# Tuning a minibinder against a Lactobacillus phosphotriesterase

The surface covered by this 75-residue minibinder belongs to a phosphotriesterase from an unclassified Lactobacillus. It consists mostly of loops, with adjacent methionines, several tyrosines and scattered charges, bordered by strand and helix.

Target sequence: MRQFKFRDWGTKPRTMLRFIKPGDIFSFQIEDNLFGFGQIIADSMMGHSAEIFDYFNSSPEISKDNIIGAKRLISPIILDSYTLFDNKLEGDWRIIGHEENYKPKDVDGFFFKYGDPISKKVDLLGSVTSTNAKEAEKYPYYTSQSDHDIKNLIQLQSLENGTNN

Starting binder: MRRPRIRPIDPPGFVDPRYELSVLGEAYIGTARFLYYFAIDLLGLEDPPDLDDDEDDESIEAKIEELLRRWEARQ

Predicted complex (target, then binder):
Amino acid sequence: MRQFKFRDWGTKPRTMLRFIKPGDIFSFQIEDNLFGFGQIIADSMMGHSAEIFDYFNSSPEISKDNIIGAKRLISPIILDSYTLFDNKLEGDWRIIGHEENYKPKDVDGFFFKYGDPISKKVDLLGSVTSTNAKEAEKYPYYTSQSDHDIKNLIQLQSLENGTNN
Amino acid sequence: MRRPRIRPIDPPGFVDPRYELSVLGEAYIGTARFLYYFAIDLLGLEDPPDLDDDEDDESIEAKIEELLRRWEARQ
């Protein structure tokens, strides 16, 4: 049984990088009355791998049932965890909960490439293995996503889903 | 042999413009602010100062260049 602990948006306005852990639930403010949500999958050399839920709310609150029922809005990404969560000023991204005894699911088959030339790939759990440029043609580059990057990816996904047909 | 460097890869005026950090035979892409702290951790550098919250990308880029220069001098 999946068990969660939650915190109010105002309780913890920043989280230092070393305290972000797999299973943490986060929220991010898109507009005055629009918040997105996601979950940290694992540590990564370039930040944290994470999934963004297809659930949105007018406030930074999400229930256990919302999390369990949610799907990934986009393919998992690497978060720029330092600049998103560890801002000295109050930021738009906050850790609002944690899943106890978290075990990430649906993590196989996702890779990010890097190297000059391309020679390495990183999975969602942070494991690095060898690759080459031909194999890695389909892998996204291993780079952390900023607030703007992520909000742009969400907007593009909305267009692809036909909300602007 | 490639010298360690940082360079912008997005045009001026982009929101959260990306940079390329080249060091230890690898290239890493991220924002300047992220790469500053990433380089400190990757290279094992001693307690460099925190960036100001309002520090702009050009200032951060210059600080990364100084970190790389000091690291290279110790090799």

Initially, binder Y28, F34 and F38 gathered around target M45 and M46. The binder's third strand ran past target Y114, K120 and Y141, while a binder loop reached target H148 and D149.

All structures and effects described here were computed, and none was confirmed by experiment. Each round made substitutions in the template, meaning the best binder so far, and was judged against it.

## The binder loop and third strand

Round 1 tried R18S, and the predicted effect was neutral, so the template stayed. In the binder loop, R18 had formed a salt bridge with target D149, whereas serine found no lasting partner. Binder F14 gained contacts with target T143, Q145 and D149, which may have offset the loss.

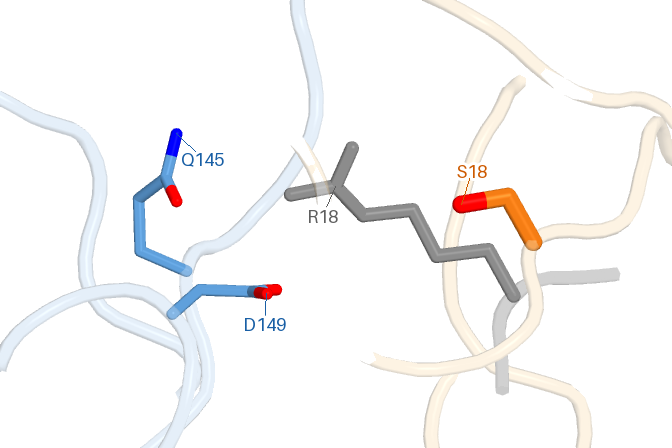
R18S near target Q145 and D149, with the old side chain in gray, the new one in orange and target residues in blue. Only one of the repeated predictions is pictured each time, with dashes for its possible hydrogen bonds; the text counts only contacts that most of the models share.

In round 2, E26D came out ahead in the prediction and became the template. The shorter acid on the third strand kept the salt bridge to target K120 and the contact with target Y114, and also nestled against K120. Aspartate may hold the same charge pair with less flexibility.

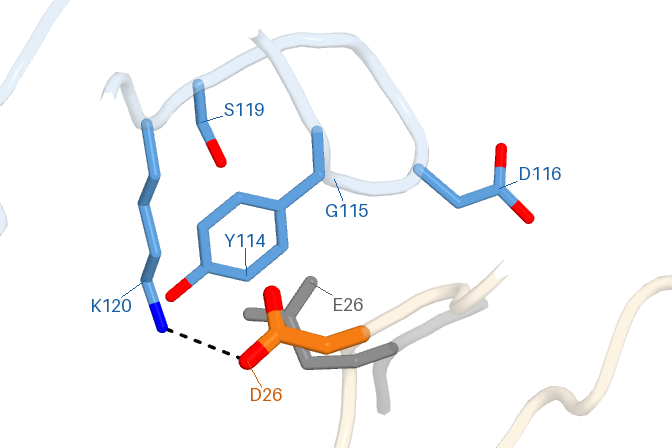
E26D beside target Y114 and K120.

## The first helix and other contact sites

Round 3's F34T performed about level with the template in silico and was not kept. On the first helix, phenylalanine had rested against target M46 and D80. Threonine still touched M46 and hydrogen-bonded to D80, perhaps compensating for the missing ring. Packing of binder D26 on target K120 and binder I29 on target Y141 was lost.

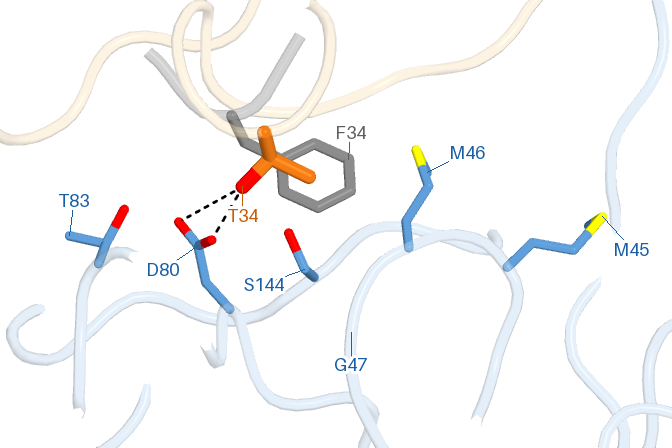
F34T among target M45, M46 and D80.

Round 4 combined R18E/F34I/D53N, which underperformed badly in silico. In the template, binder R18 had no consistent partner, F34 met target M46 and D80, and loop residue D53 touched target K88. The variant could not be placed reliably, and the loss cannot be assigned to any one substitution.

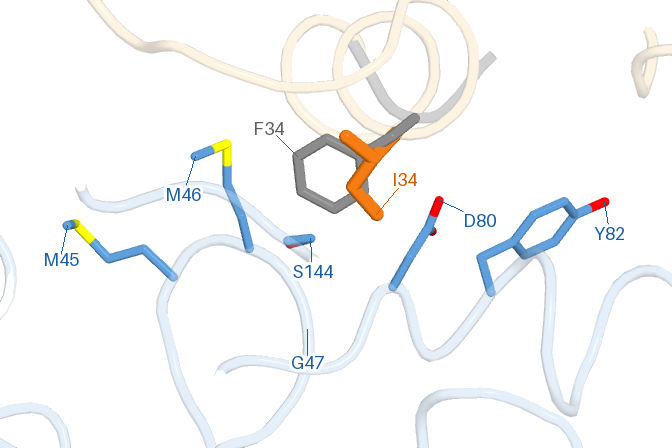
F34I near target M46, D80 and Y82.

For F34W, in round 5, the predicted effect was strongly negative. No dependable arrangement of the complex emerged. The larger indole may not fit where phenylalanine lay against target M46 and D80.

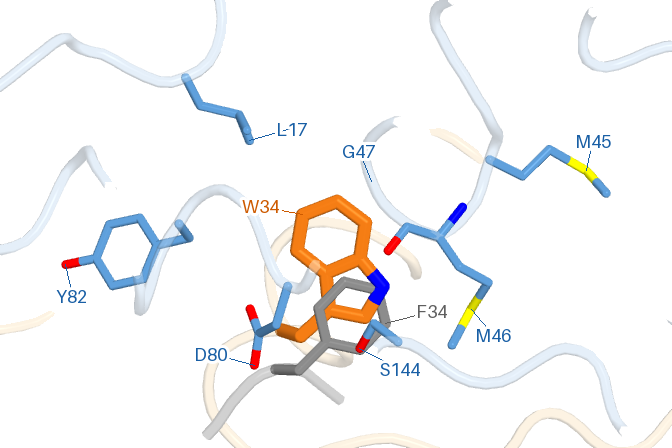
F34W with target M46, D80 and S144.

Round 6 introduced D16N/A27W/I29M and came out far behind in the prediction. Binder D16 had hydrogen-bonded from the loop to target S146. On the third strand, A27 had grazed target Y114, G115, D116 and Y141, and I29 had lain against target Y141 and T143. Tryptophan might crowd that strand, but the variant's placement was uncertain and no substitution was isolated.

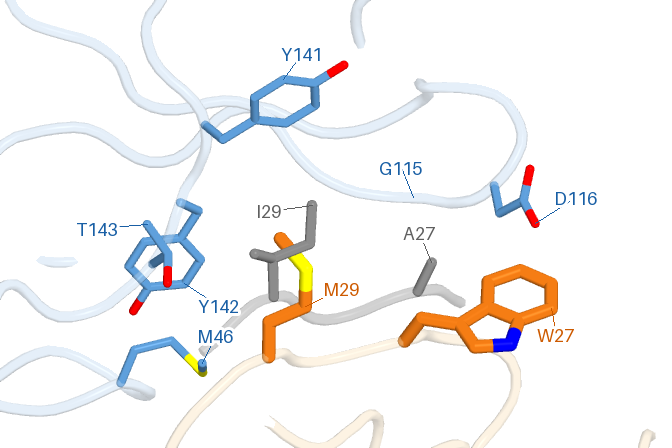
A27W and I29M near target G115, D116, Y141 and T143.

F34Y, in round 7, underperformed by a wide margin in silico, leaving the E26D template in place. Adding only a hydroxyl to the ring beside target M46 and D80 left no trustworthy pose. The site may lack room for a polar group at the ring's tip, although it accepted threonine's hydroxyl near the backbone.

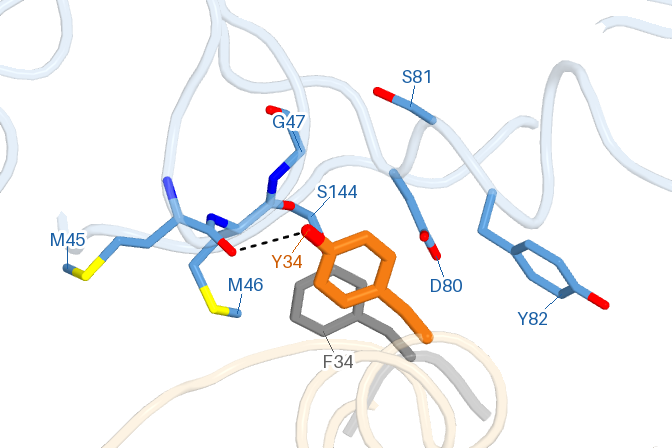
F34Y beside target M46, D80 and Y82.

## Around target H148, Y141 and D116

Round 8 tested V15P, and the predicted effect was large and positive, making this the template. Valine in the binder loop had touched only target H148, while proline reached D149 and N152 as well. Binder P11 and F14 gained contacts with target Y141 and T143, respectively, and binder D16 hydrogen-bonded to H148, although binder D26 stopped packing against target K120. Proline restricts the backbone and may have settled the whole loop into a complementary shape.

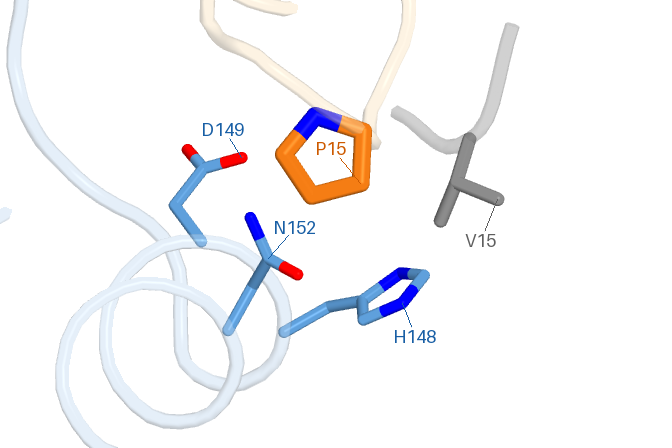
V15P against target H148, D149 and N152, with the old binder laid onto the new pose.

In round 9, I29P came out behind in the prediction and was dropped. Isoleucine had made a backbone hydrogen bond to target T143. Proline touched target Y114, Y141, Y142 and T143, but it has no amide hydrogen, and that bond disappeared, as did the one from binder D16 to target S146. These losses apparently outweighed new links from binder R5 to target D116 and binder A27 to target G115.

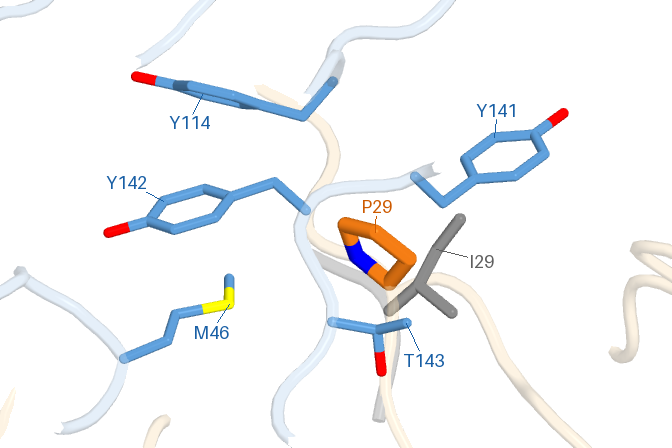
I29P among target Y114, Y141, Y142 and T143.

Round 10's E20F underperformed heavily in silico. Glutamate on the binder's second strand had sat near the similarly charged target D116, so removing it might have relieved repulsion. Yet the variant had no credible placement, and the contacts do not explain why.

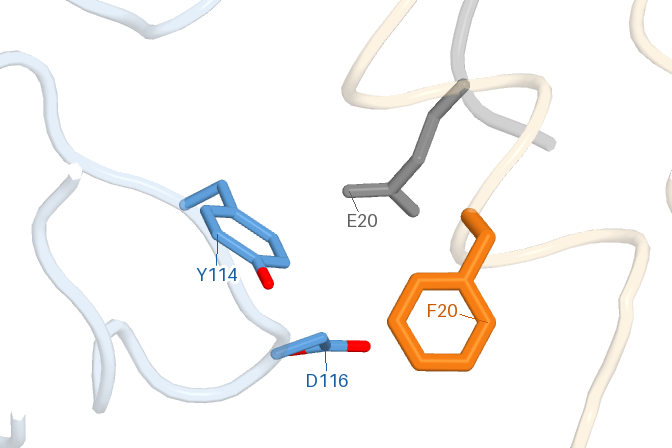
E20F near target Y114 and D116, with the variant laid onto the earlier design's pose.

## The binder helices

With F38L, round 11 fell far behind in the prediction. Phenylalanine on the first helix had covered target M45 and M46. Leucine only brushed M46, and binder Y28 also lost its contact with that residue. Methionines pack well against aromatic faces, and leucine probably lacked the necessary reach.

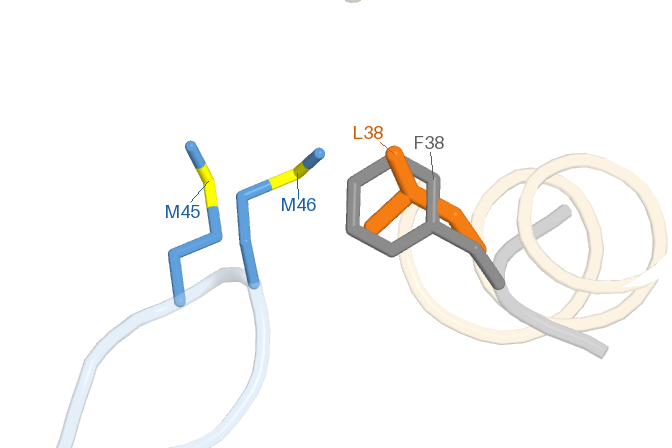
F38L beside target M45 and M46.

Round 12 tried E65R, which made no appreciable difference in silico and was not retained. Neither side chain engaged the target from this second-helix position, which probably explains why reversing the charge mattered so little.

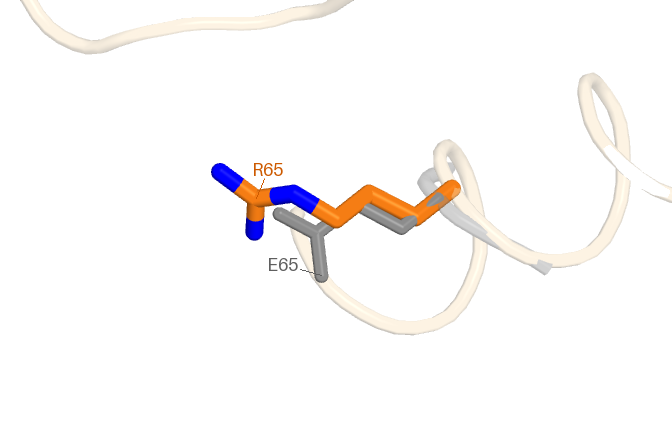
E65R, with no target residue close enough to be drawn.

## Around target Y114 and T143

Round 13 brought in Y28F/I29L/Y37D, which outperformed the template in silico and replaced it. Binder F28 kept target M45 and Y114 but let go of M46. Binder L29 preserved isoleucine's contacts with target Y141 and T143, including the backbone hydrogen bond. On the first helix, D37 largely gave up tyrosine's packing against target Y82.

Elsewhere, target D116 gained a salt bridge from binder R5 and contact with binder E20, and binder D26 settled against target Y114. Binder D16 lost its hydrogen bond to target S146. The strands may have seated better, but no single substitution can take the credit.

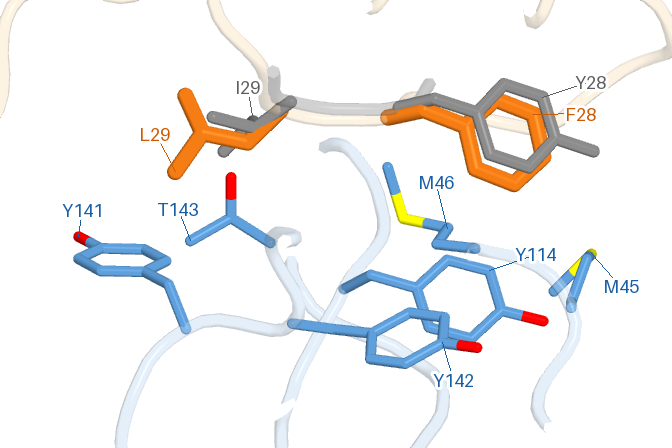
Y28F and I29L with target M45, Y114, Y141 and T143.

In round 14, R18Y had a strongly negative predicted effect. By now, binder R18 hydrogen-bonded to target T143 and the S144 backbone and formed a salt bridge with D149. Tyrosine touched T143 and kept the S144 bond, but offered D149 only a neutral hydrogen bond. Binder R7 also lost its salt bridge to target D116, and binder L29 its packing on T143. Since serine had been tolerated in round 1, either the ring was disruptive or arginine had become more valuable in the altered loop.

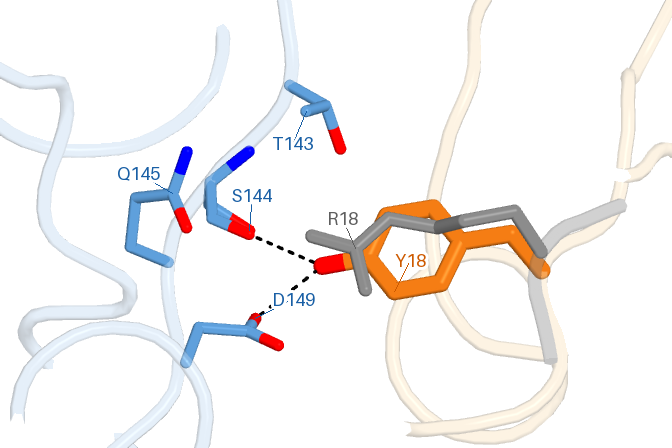
R18Y near target T143, S144 and D149.

## The methionine patch

Round 15 repeated F38L on the updated template, and it again came out far behind in the prediction. Leucine merely skimmed target M45 and M46, where phenylalanine had packed, suggesting that the intervening changes had not made the ring dispensable.

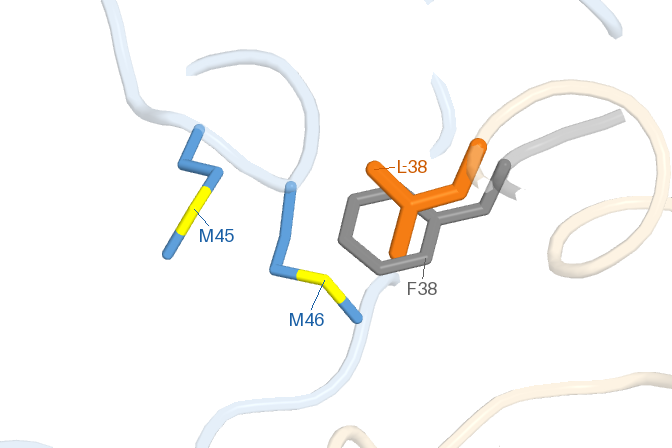
F38L next to target M45 and M46.

For round 16's F38E, the predicted effect was sharply negative, and the binder's position became unreliable. A carboxylate facing target M45 and M46 would presumably shed water without gaining a charged partner.

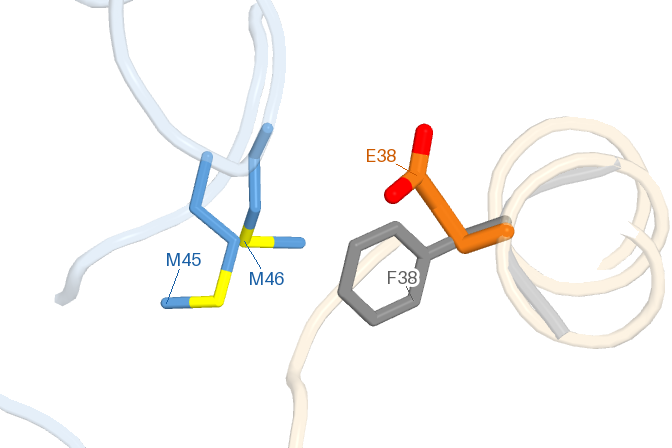
F38E near target M45 and M46, with the variant laid onto the earlier design's pose.

F38S, in round 17, underperformed severely in silico and gave no convincing complex. Small, polar serine probably could not replace the ring's coverage of target M45 and M46.

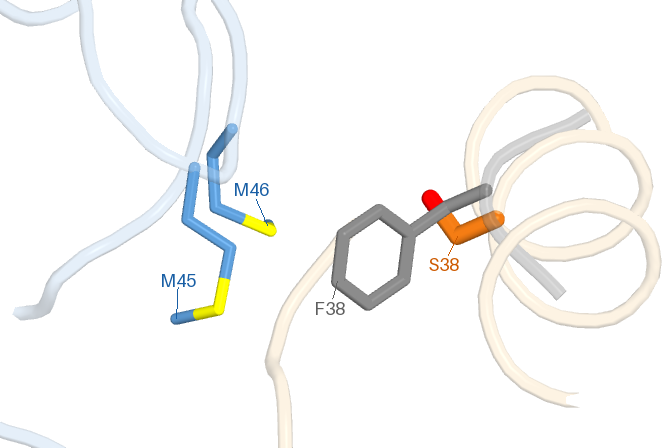
F38S with target M45 and M46.

Round 18 tested F34I alone, which finished well behind in the prediction. Phenylalanine had contacted target M46, D80 and S144, but isoleucine retained only D80. Binder F28 lost target M45, and binder R5 and E20 lost their salt bridge and packing with target D116. Isoleucine is branched like the threonine tolerated earlier, but cannot offer its side-chain hydrogen bond, so it may have surrendered the ring without compensation.

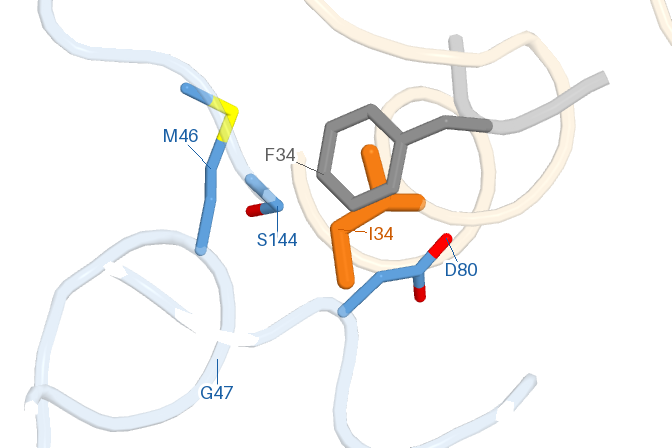
F34I beside target M46, D80 and S144.

Round 19 combined F28Y/L29S/F34S, with a large negative predicted effect and no reliable pose. Tyrosine at binder position 28 had served in earlier templates, so suspicion falls on the serines, which removed hydrophobic bulk facing target Y141, T143 and M46. Their separate contributions remain unknown.

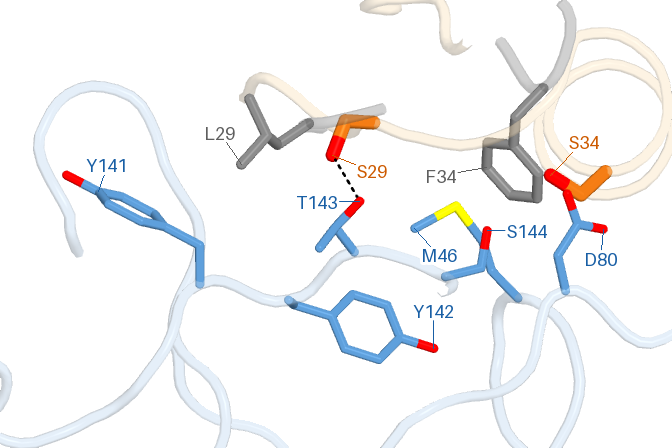
L29S and F34S near target M46, D80, Y141 and T143.

## The interface as a whole

The best design was the round 13 template, carrying V15P/E26D/Y28F/I29L/Y37D. It far outperformed the starting binder in silico, and its interface was predicted with confidence.

Final binder: MRRPRIRPIDPPGFPDPRYELSVLGDAFLGTARFLYDFAIDLLGLEDPPDLDDDEDDESIEAKIEELLRRWEARQ

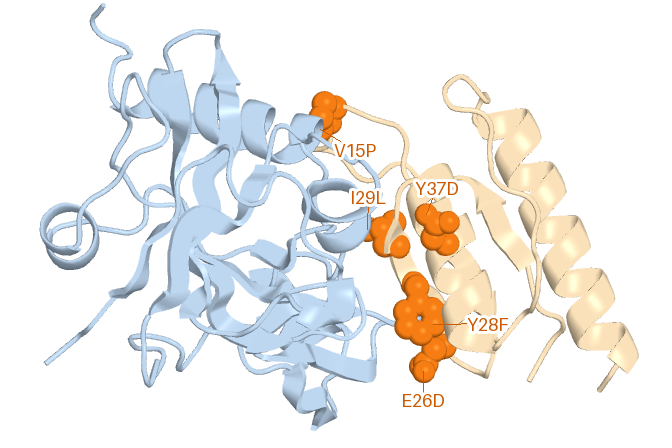
The final complex, with the target in pale blue, the binder in pale orange and side chains that differ from the start as orange spheres.

The predictions favored phenylalanines at binder positions 34 and 38, over the target's M45 and M46 patch. Beside them, they favored an aromatic residue at 28, aspartate at 26 for target K120, and leucine or isoleucine at 29 with its backbone free to bond to target T143. In the binder loop, the preferred arrangement had proline at 15 against target H148, D149 and N152, with arginine at 18 pairing with D149. Binder R5 and R7 complemented target D116, although neither was varied.

The predictions argued against proline at 29, phenylalanine at 20 and tyrosine at 18. At 34, they disfavored larger rings and isoleucine, with only threonine breaking even, and at 38, leucine, glutamate and serine all fell far short of phenylalanine.